Q: The target is a DUF1292 domain-containing protein from Eubacteriales: MDGGIVMEHNPLMSFNDGLEITYSDLKHNNGEDYIILYFEKPNGKESGFNSAKLKYPGNTFSEVNGFNESEMEELMKHAAKTAPLALEFSKEDSVAEV

The starting antibody Fv, numbered sequentially along each chain, is: VH: QVQLKESGPGLVAPSQSLSITCTVSGFSLTSYIVNWVRQPPGKGLEWLGMILSSGDTYYNSALKSRLSISKDNSKSQVFLKMNSLHTDDTARYYCARDKKRNIVYWGQGTTLTVSS VL: DIQMTQSPASLSASVGETVTITCRASGNARNLVAWYQQKQGKSPQLLVYYASNLADGVPSRFSGSGSGTQYSLKINSLQPEDFGSYYCQHGAVIPFTFGGGTKLEIK

This is the structural model for those sequences.
Amino acid sequence: MDGGIVMEHNPLMSFNDGLEITYSDLKHNNGEDYIILYFEKPNGKESGFNSAKLKYPGNTFSEVNGFNESEMEELMKHAAKTAPLALEFSKEDSVAEV
Amino acid sequence: QVQLKESGPGLVAPSQSLSITCTVSGFSLTSYIVNWVRQPPGKGLEWLGMILSSGDTYYNSALKSRLSISKDNSKSQVFLKMNSLHTDDTARYYCARDKKRNIVYWGQGTTLTVSS
Amino acid sequence: DIQMTQSPASLSASVGETVTITCRASGNARNLVAWYQQKQGKSPQLLVYYASNLADGVPSRFSGSGSGTQYSLKINSLQPEDFGSYYCQHGAVIPFTFGGGTKLEIK
């Protein structure tokens, strides 16, 4: 619902287990348009978080901290459901409207 | 200029299916999201779901087992289907287009009555 | 899912008065909150987006505020055309739920 503010970690999805998914503004590199999905989840300690990044399209994870392989499979399932929406929002946010 | 217009059956019996057509003009369905929202008589607004320019769909979780949104880009039409109708589904149904994720352009809505 | 609890459900006020309508989100809505006005028999119209930005053509007597889980719409110096229903909606996470609405009536 944001028409006028650019945010590197734009809100996308929150889950009951504490997982938060945010997304980057639209990025361009070597002729490719893409976004980064950011995953953050409390790790059960007072102030600790697990985190990961996913480049979309391409579905390449990077900077994975704390998530095990089973958890990463769940993150990929969430990404499959939400990444197309995030890409659409990022493209819409990048277009000037008169 | 952006316009959206809903058309539907008006009156439907319980247990049957609803199909409402949203005809759009002034923009391309390949470039914009269309939302569906309903409003029962005398009550508030309920977001039903949306279809992205890509054709991907997202639904209100409470209703998603009964909802289907689709579109025909070449005919400038978006379709809402709802199965297993109940009298509580009586409402005015709107299609609406966003402008940078804010719902700015609303159709006039079409009334569905599900007879008791 | 984030739910929006809107209050009051109804409100009577006189022309010239100032009123405030609130929405509480069940989770952090991250300022992705919109406010809509709906006059009887008409489609909703956007008033405020991103909690505090006025939509084009909306009079400056309307203002939105809030953050986190608490959001408000304030209408200064009510005019006859302001009577109707008001709804908040969040856009933070799917589904994009509306508040229950506030019916603003002339006293």
């Amino acid at each position: 619902m944001d028409g006028g503010i650019v945010m590197e970690h734009n809100p996308l999805m929150s889950f009951n287990d504490g997982l938060e998914i945010t997304y980057s503004d639209l990025k361009h590199n070597n002729g490719e348009d893409y976004i980064i999905l950011y995953f953050e989840k409390p790790n059960g300690k007072e102030s600790g978080f697990n985190s990961a990044k996913l480049k979309y399209p391409g579905n390449t994870f990077s900077e994975v901290n704390g998530f095990n392989e089973s958890e990463m499979e769940e993150l990929m399932k969430h990404a499959a459901k939400t990444a197309p929406l995030a890409l659409e929002f990022s493209k819409e946010d990048s277009v000037a409207e008169v | 200029q952006v316009q959206l217009k809903e058309s539907g059956p008006g009156l439907v019996a319980p247990s049957q299916s609803l199909s409402i057509t949203c005809t759009v003009s002034g923009f391309s369905l390949t470039s914009y999201i269309v939302n569906w929202v309903r409003q029962p008589p005398g009550k508030g607004l309920e977001w039903l779901g949306m279809i992205l320019s890509s054709g991907d769909t997202y639904y209100n979780s409470a209703l998603k087992s009964r909802l289907s949104i689709s579109k025909d880009n070449s005919k400038s039409q978006v379709f809402l289907k709802m199965n297993s109708l109940h009298t509580d589904d009586t409402a005015r149904y709107y299609c609406a287009r966003d402008k940078k994720r804010n719902i700015v352009y609303w159709g006039q809505g079409t009334t569905l009555t599900v007879s008791s | 899912d984030i739910q929006m609890t809107q209050s009051p459900a109804s409100l009577s006020a006189s022309v010239g008065e100032t009123v405030t309508i609130t929405c509480r989100a069940s989770g952090n809505a991250r300022n992705l909150v919109a406010w809509y006005q709906q006059k009887q028999g008409k489609s909703p119209q956007l008033l405020v987006y991103y909690a505090s930005n006025l939509a084009d053509g909306v009079p400056s007597r309307f203002s939105g505020s809030g953050s986190g889980t608490q959001y408000s719409l304030k209408i200064n110096s009510l005019q006859p055309e302001d009577f109707g229903s008001y709804y908040c909606q969040h856009g933070a996470v799917i589904p994009f739920t509306f508040g229950g609405g506030t019916k603003l009536e002339i006293k």

All structures and binding outcomes here are computed, not measured.

How does light-chain Gly91Ser affect recognition? This CDR-L3 glycine makes no steady target contact.

A: Predicted recognition is essentially the same. Serine makes no steady contact either, so its hydroxyl seems to add nothing.

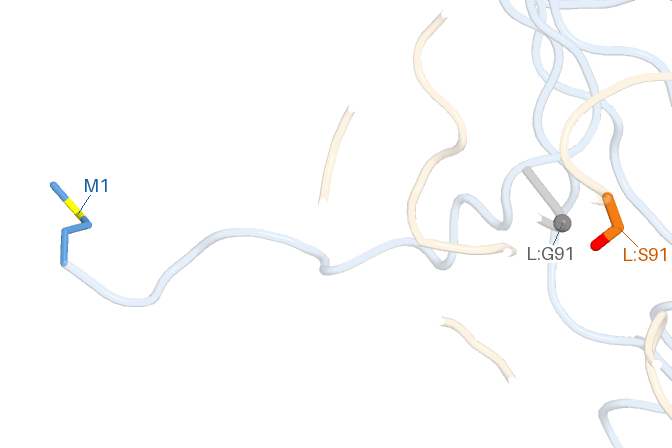
Light-chain Gly91Ser near target Met1, with the old residue gray, the new one orange and the target blue. In every panel, a dashed line is a polar contact in that particular model; the text follows the consensus of the predictions, so the two can differ.

Q: Heavy-chain Ser53, in CDR-H2, hydrogen-bonds to target Glu88 through both backbone and side chain. Does Ser53His hurt binding?

A: Yes, predicted binding suffers. No reliable pose emerges, but the ring may be too bulky to reproduce serine's close pair of bonds.

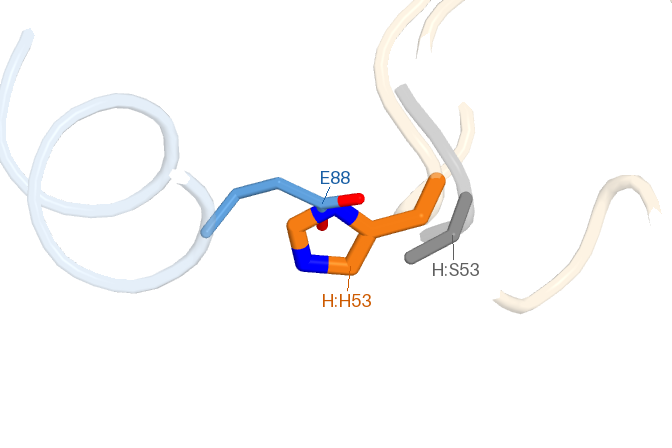
Heavy-chain Ser53His laid onto the earlier pose, beside target Glu88.

Q: Heavy-chain Lys100, in CDR-H3, hydrogen-bonds to target Glu92 and the Val95 backbone, and rests against Glu97. Is Lys100Leu worth it?

A: Probably not; binding is predicted to fall. The pose is uncertain, though leucine lacks both a side-chain hydrogen-bond donor and the positive charge that likely suits this acidic stretch.

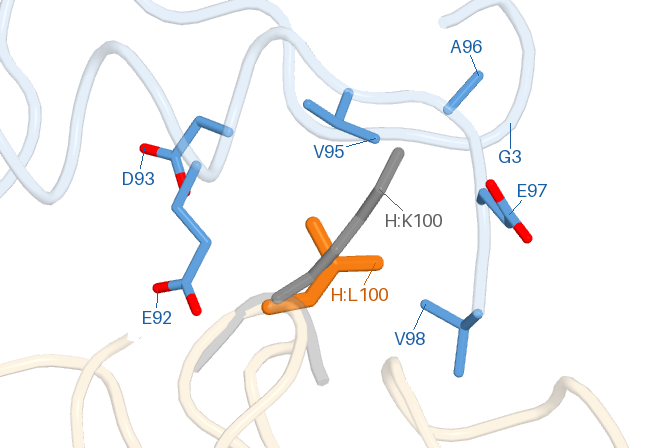
Heavy-chain Lys100Leu with target Glu92, Asp93, Val95 and Glu97.

Q: Does heavy-chain Ser53Arg, replacing the serine bonded to target Glu88, make a stronger partner than the baseline?

A: No, a weaker one is predicted, with no dependable pose. Arginine complements glutamate in charge, so the result suggests that fit matters more here.

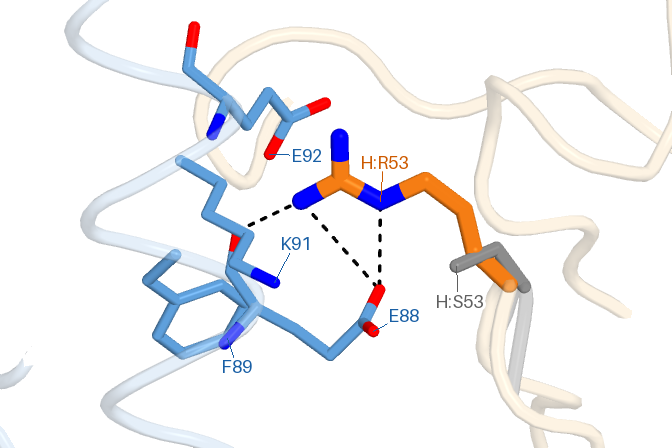
Heavy-chain Ser53Arg with target Glu88, Phe89, Lys91 and Glu92.

Q: Light-chain Val33, in CDR-L1, has no steady target contact. Does Val33Ala hold the target more firmly?

A: No, about as firmly in the prediction. Alanine also stays clear of the target. The pose shifts and heavy-chain Arg101 packs against target Tyr23, without evident benefit.

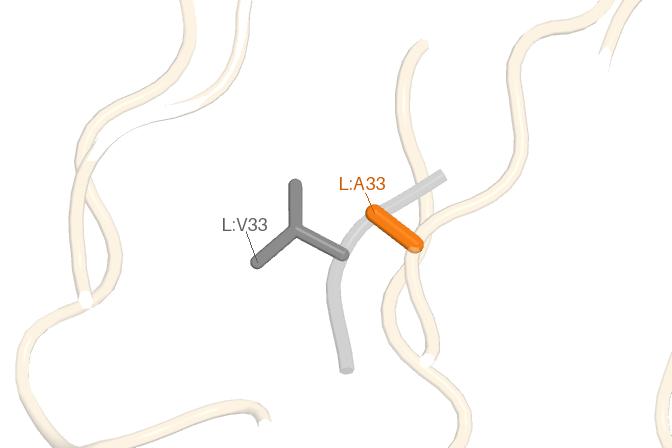
Light-chain Val33Ala, with no target residue close enough to draw.

Q: Light-chain Arg30, in CDR-L1, lies against target Pro11 and forms a salt bridge with Glu20. What is expected of Arg30Ile?

A: Predicted binding improves greatly, and this becomes the baseline. The pose shifts, and isoleucine packs against target Met13 and Ser14. Light-chain Asn28 gains hydrogen bonds to target Ser14 and Glu20, and heavy-chain Arg101 gains one to the Leu12 backbone. Heavy-chain Tyr58 and light-chain Ile94 lose contacts with target Leu85. A compact nonpolar side chain probably lets the loop settle against the target strand, outweighing the lost salt bridge.

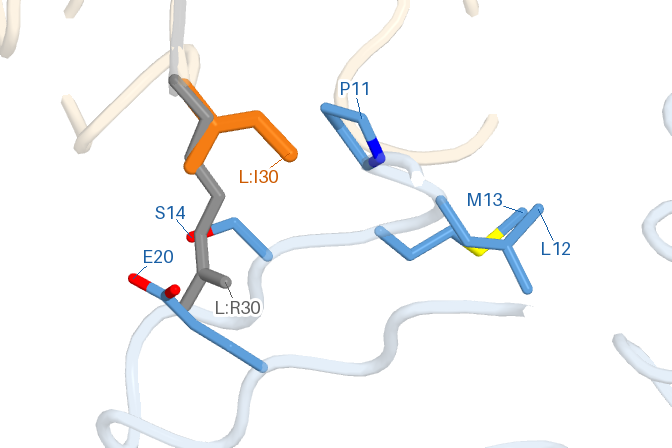
Light-chain Arg30Ile with target Pro11, Met13, Ser14 and Glu20, the old binder laid onto the new pose.

Q: Heavy-chain Leu52, in CDR-H2, sits against target Leu85 and Glu88. What does Leu52Arg do to recognition?

A: Predicted recognition suffers badly. There is no trustworthy pose, but a long, charged side chain plausibly fits poorly where leucine covers the helix.

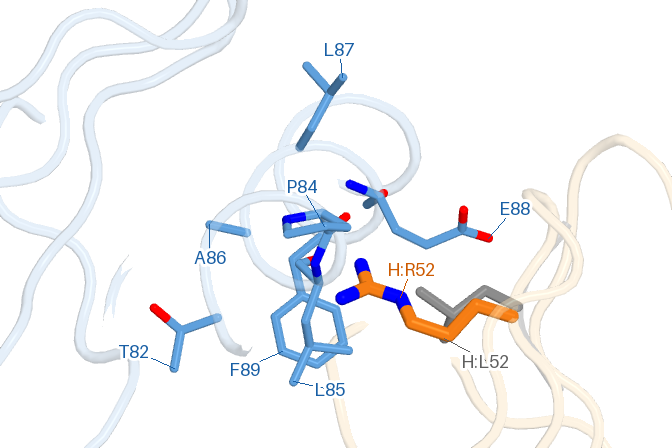
Heavy-chain Leu52Arg laid onto the earlier pose, near target Pro84, Leu85 and Glu88.

Q: Does heavy-chain Ser53Asp hurt binding, given serine's two hydrogen bonds to target Glu88?

A: Yes, severely in the prediction. Aspartate presses a negative charge against Glu88, and both bonds disappear. Heavy-chain Lys100 also loses target Glu97, and light-chain Asn28 its bond to Glu20. Repulsion likely compounds the loss of serine's fit, which none of the three replacements appears to match.

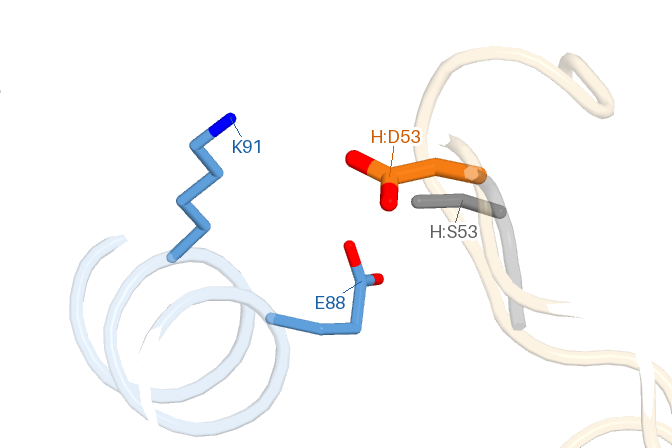
Heavy-chain Ser53Asp with target Glu88 and Lys91.

Q: Next door, heavy-chain Ser54 only grazes target Glu88. Is Ser54Asp worth making?

A: Probably not; a large drop in binding is predicted. Aspartate lies against Glu88, and the like charges probably repel. Heavy-chain Tyr32 and Ile33 gain contacts with target Glu92, but heavy-chain Met50, Tyr58 and Lys100 each lose one elsewhere.

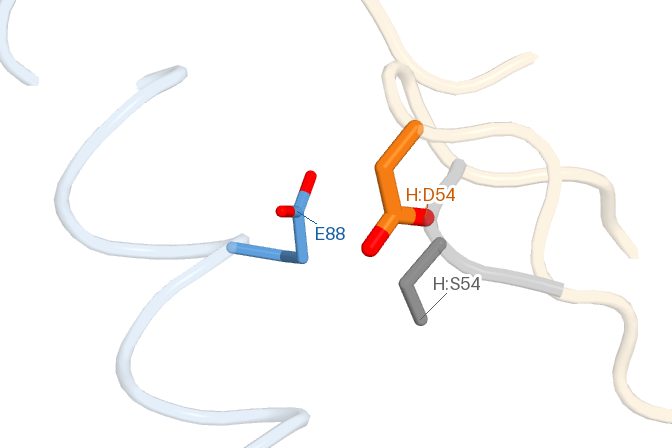
Heavy-chain Ser54Asp beside target Glu88.

Q: Light-chain Ile94, in CDR-L3, now touches only target Met13. Does Ile94Phe make a stronger partner?

A: Yes, it is predicted to, and it joins the baseline. Phenylalanine keeps Met13 and reaches target Lys81 and Leu85, while light-chain Phe96 also meets Met13. The larger ring seems to fill the space between the target's strand and helix.

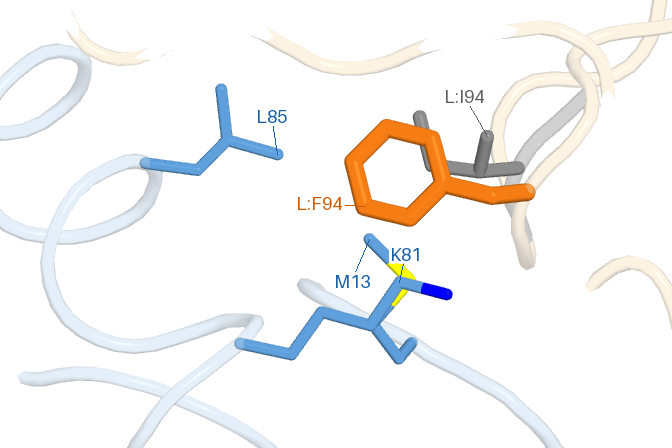
Light-chain Ile94Phe with target Met13, Lys81 and Leu85.

Q: Light-chain Asn28, in CDR-L1, hydrogen-bonds to target Ser14 and Glu20. Is the target held more firmly with Asn28Tyr?

A: No, far less firmly, by prediction. Tyrosine merely brushes Ser14 and makes neither bond. Light-chain Ala92 and Asp1 lose their bonds to target Ser14 and Asn16, and heavy-chain Tyr58 stops packing against Lys81. The bulky ring probably disrupts a polar network that the small amide supports.

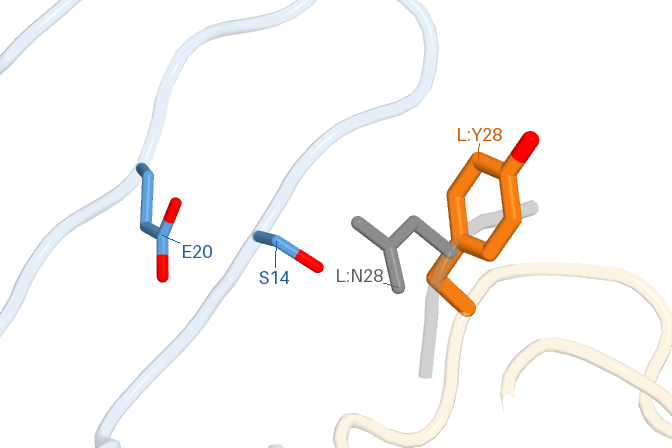
Light-chain Asn28Tyr with target Ser14 and Glu20.

Q: Light-chain Val93, in CDR-L3, rests on target Phe15. What is the expected outcome of Val93Asn?

A: Binding is likely improved, and the edit is carried forward. Asparagine keeps Phe15, adds target Met13 and hydrogen-bonds to the Ser14 backbone, although light-chain Asp1 loses its bond to Asn16. The amide presumably helps by pairing with the strand's backbone, which valine's side chain cannot do.

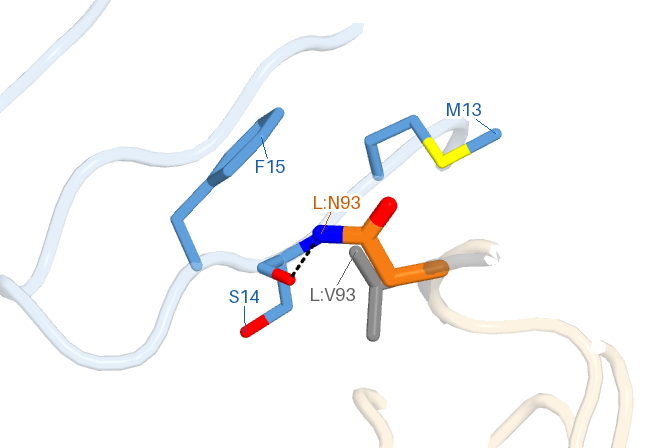
Light-chain Val93Asn with target Met13, Ser14 and Phe15.

Q: Heavy-chain Leu52 now covers target Pro84, Leu85 and Glu88. How does Leu52Tyr affect recognition?

A: Predicted recognition suffers. Tyrosine touches the same three residues, but heavy-chain Met50 loses target Leu85. Heavy-chain Tyr32 gains packing with target Val95, and Lys100 a salt bridge with Asp93, so the contacts give no clear explanation. Like arginine, tyrosine may be too large or polar here.

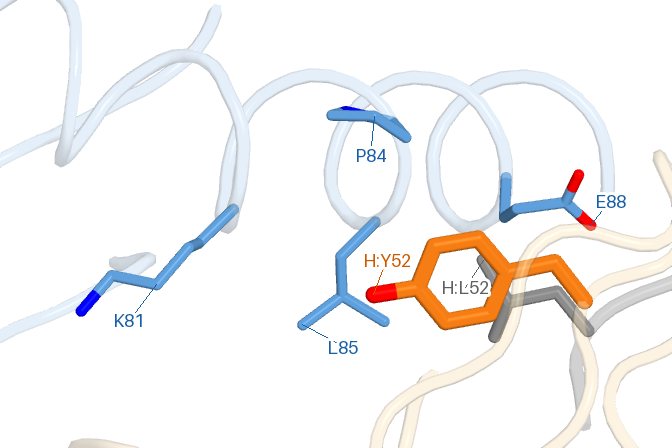
Heavy-chain Leu52Tyr with target Lys81, Pro84, Leu85 and Glu88.

Q: Does heavy-chain Ser54Val hurt binding? The serine is still only just in contact with target Glu88.

A: No, it is predicted to be essentially neutral. Valine hardly touches Glu88 either, which suggests that aspartate's problem here is its charge.

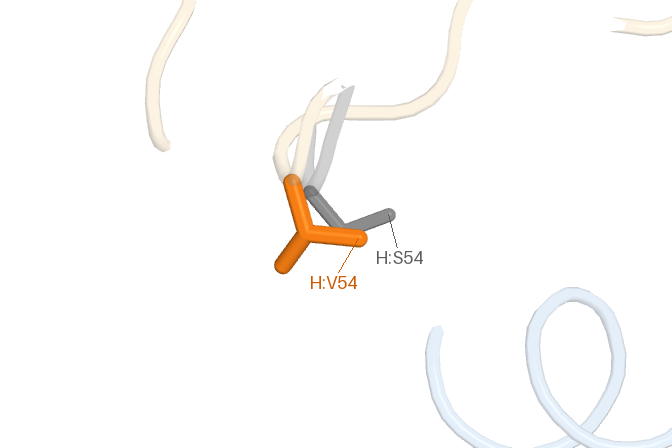
Heavy-chain Ser54Val, with no target residue near enough to draw.

Q: Heavy-chain Lys99, in CDR-H3, lies against target Glu97. Is Lys99Arg worth it?

A: Not for binding; no change is expected. Arginine keeps the contact and adds a salt bridge to Glu97, but such a pair on a loop may gain little over contact with water.

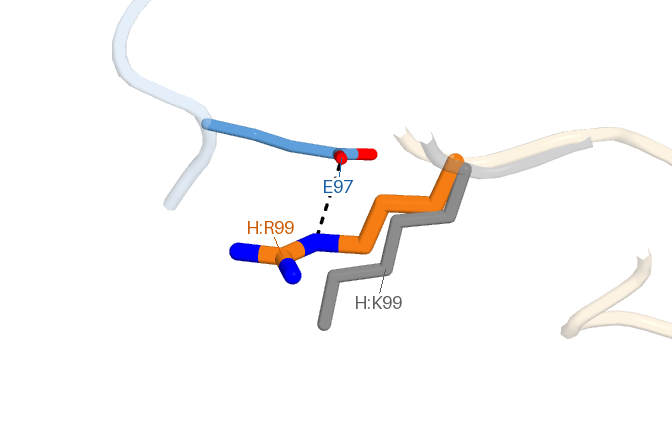
Heavy-chain Lys99Arg with target Glu97.

Q: Heavy-chain Asp98, in CDR-H3, sits near the like charge of target Glu92. Does Asp98Ile make a stronger partner?

A: No, an equivalent one is predicted. Isoleucine removes that charge but scarcely reaches Glu92, and heavy-chain Ser54 gains a backbone hydrogen bond to target Glu88. Any repulsion from Asp98 is probably mild.

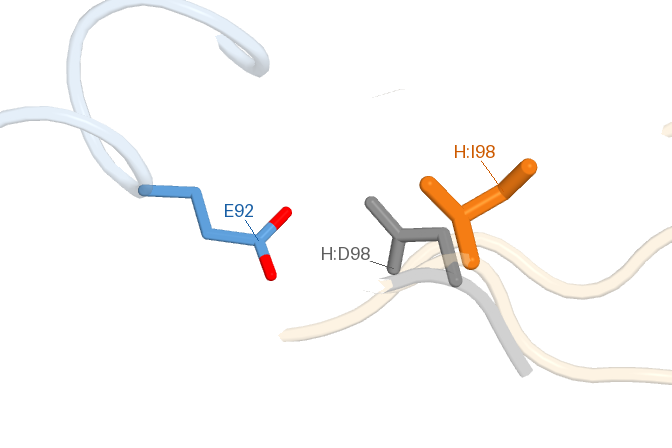
Heavy-chain Asp98Ile with target Glu92.

Q: Which design is best overall?

A: The one with light-chain Arg30Ile+Val93Asn+Ile94Phe, predicted to bind far better than the start, with a confidently modelled interface: VH: QVQLKESGPGLVAPSQSLSITCTVSGFSLTSYIVNWVRQPPGKGLEWLGMILSSGDTYYNSALKSRLSISKDNSKSQVFLKMNSLHTDDTARYYCARDKKRNIVYWGQGTTLTVSS VL: DIQMTQSPASLSASVGETVTITCRASGNAINLVAWYQQKQGKSPQLLVYYASNLADGVPSRFSGSGSGTQYSLKINSLQPEDFGSYYCQHGANFPFTFGGGTKLEIK

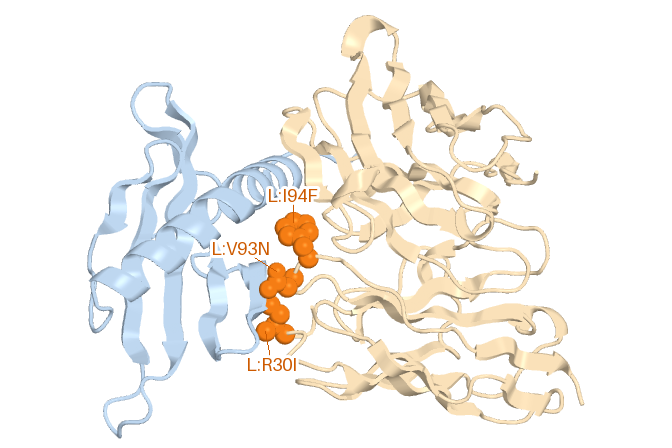
The whole final complex, with the target pale blue, the binder pale orange and the changed side chains as orange spheres.

Q: What does this target want from a binder?

A: Along the target strand from Pro11 to Phe15, the predictions favor close packing combined with hydrogen bonds. That means compact, nonpolar isoleucine at light-chain 30, small amides at light-chain 28 and 93, and an aromatic ring at light-chain 94 linking target Met13 to Lys81 and Leu85.

Against the target helix, they favor leucine at heavy-chain 52 and serine at 53, bonded to Glu88. Heavy-chain Lys100 is worth keeping for its bond to the target's Val95 backbone. Heavy-chain Ile33 and Arg101 cover target Phe89, though neither is varied here.

They disfavor acidic side chains beside target Glu88, bulkier ones at heavy-chain 52 and 53 or light-chain 28, and leucine at heavy-chain 100. Charge matching alone is a poor guide: adding a salt bridge to target Glu97 or removing a like charge near Glu92 leaves predicted binding about the same.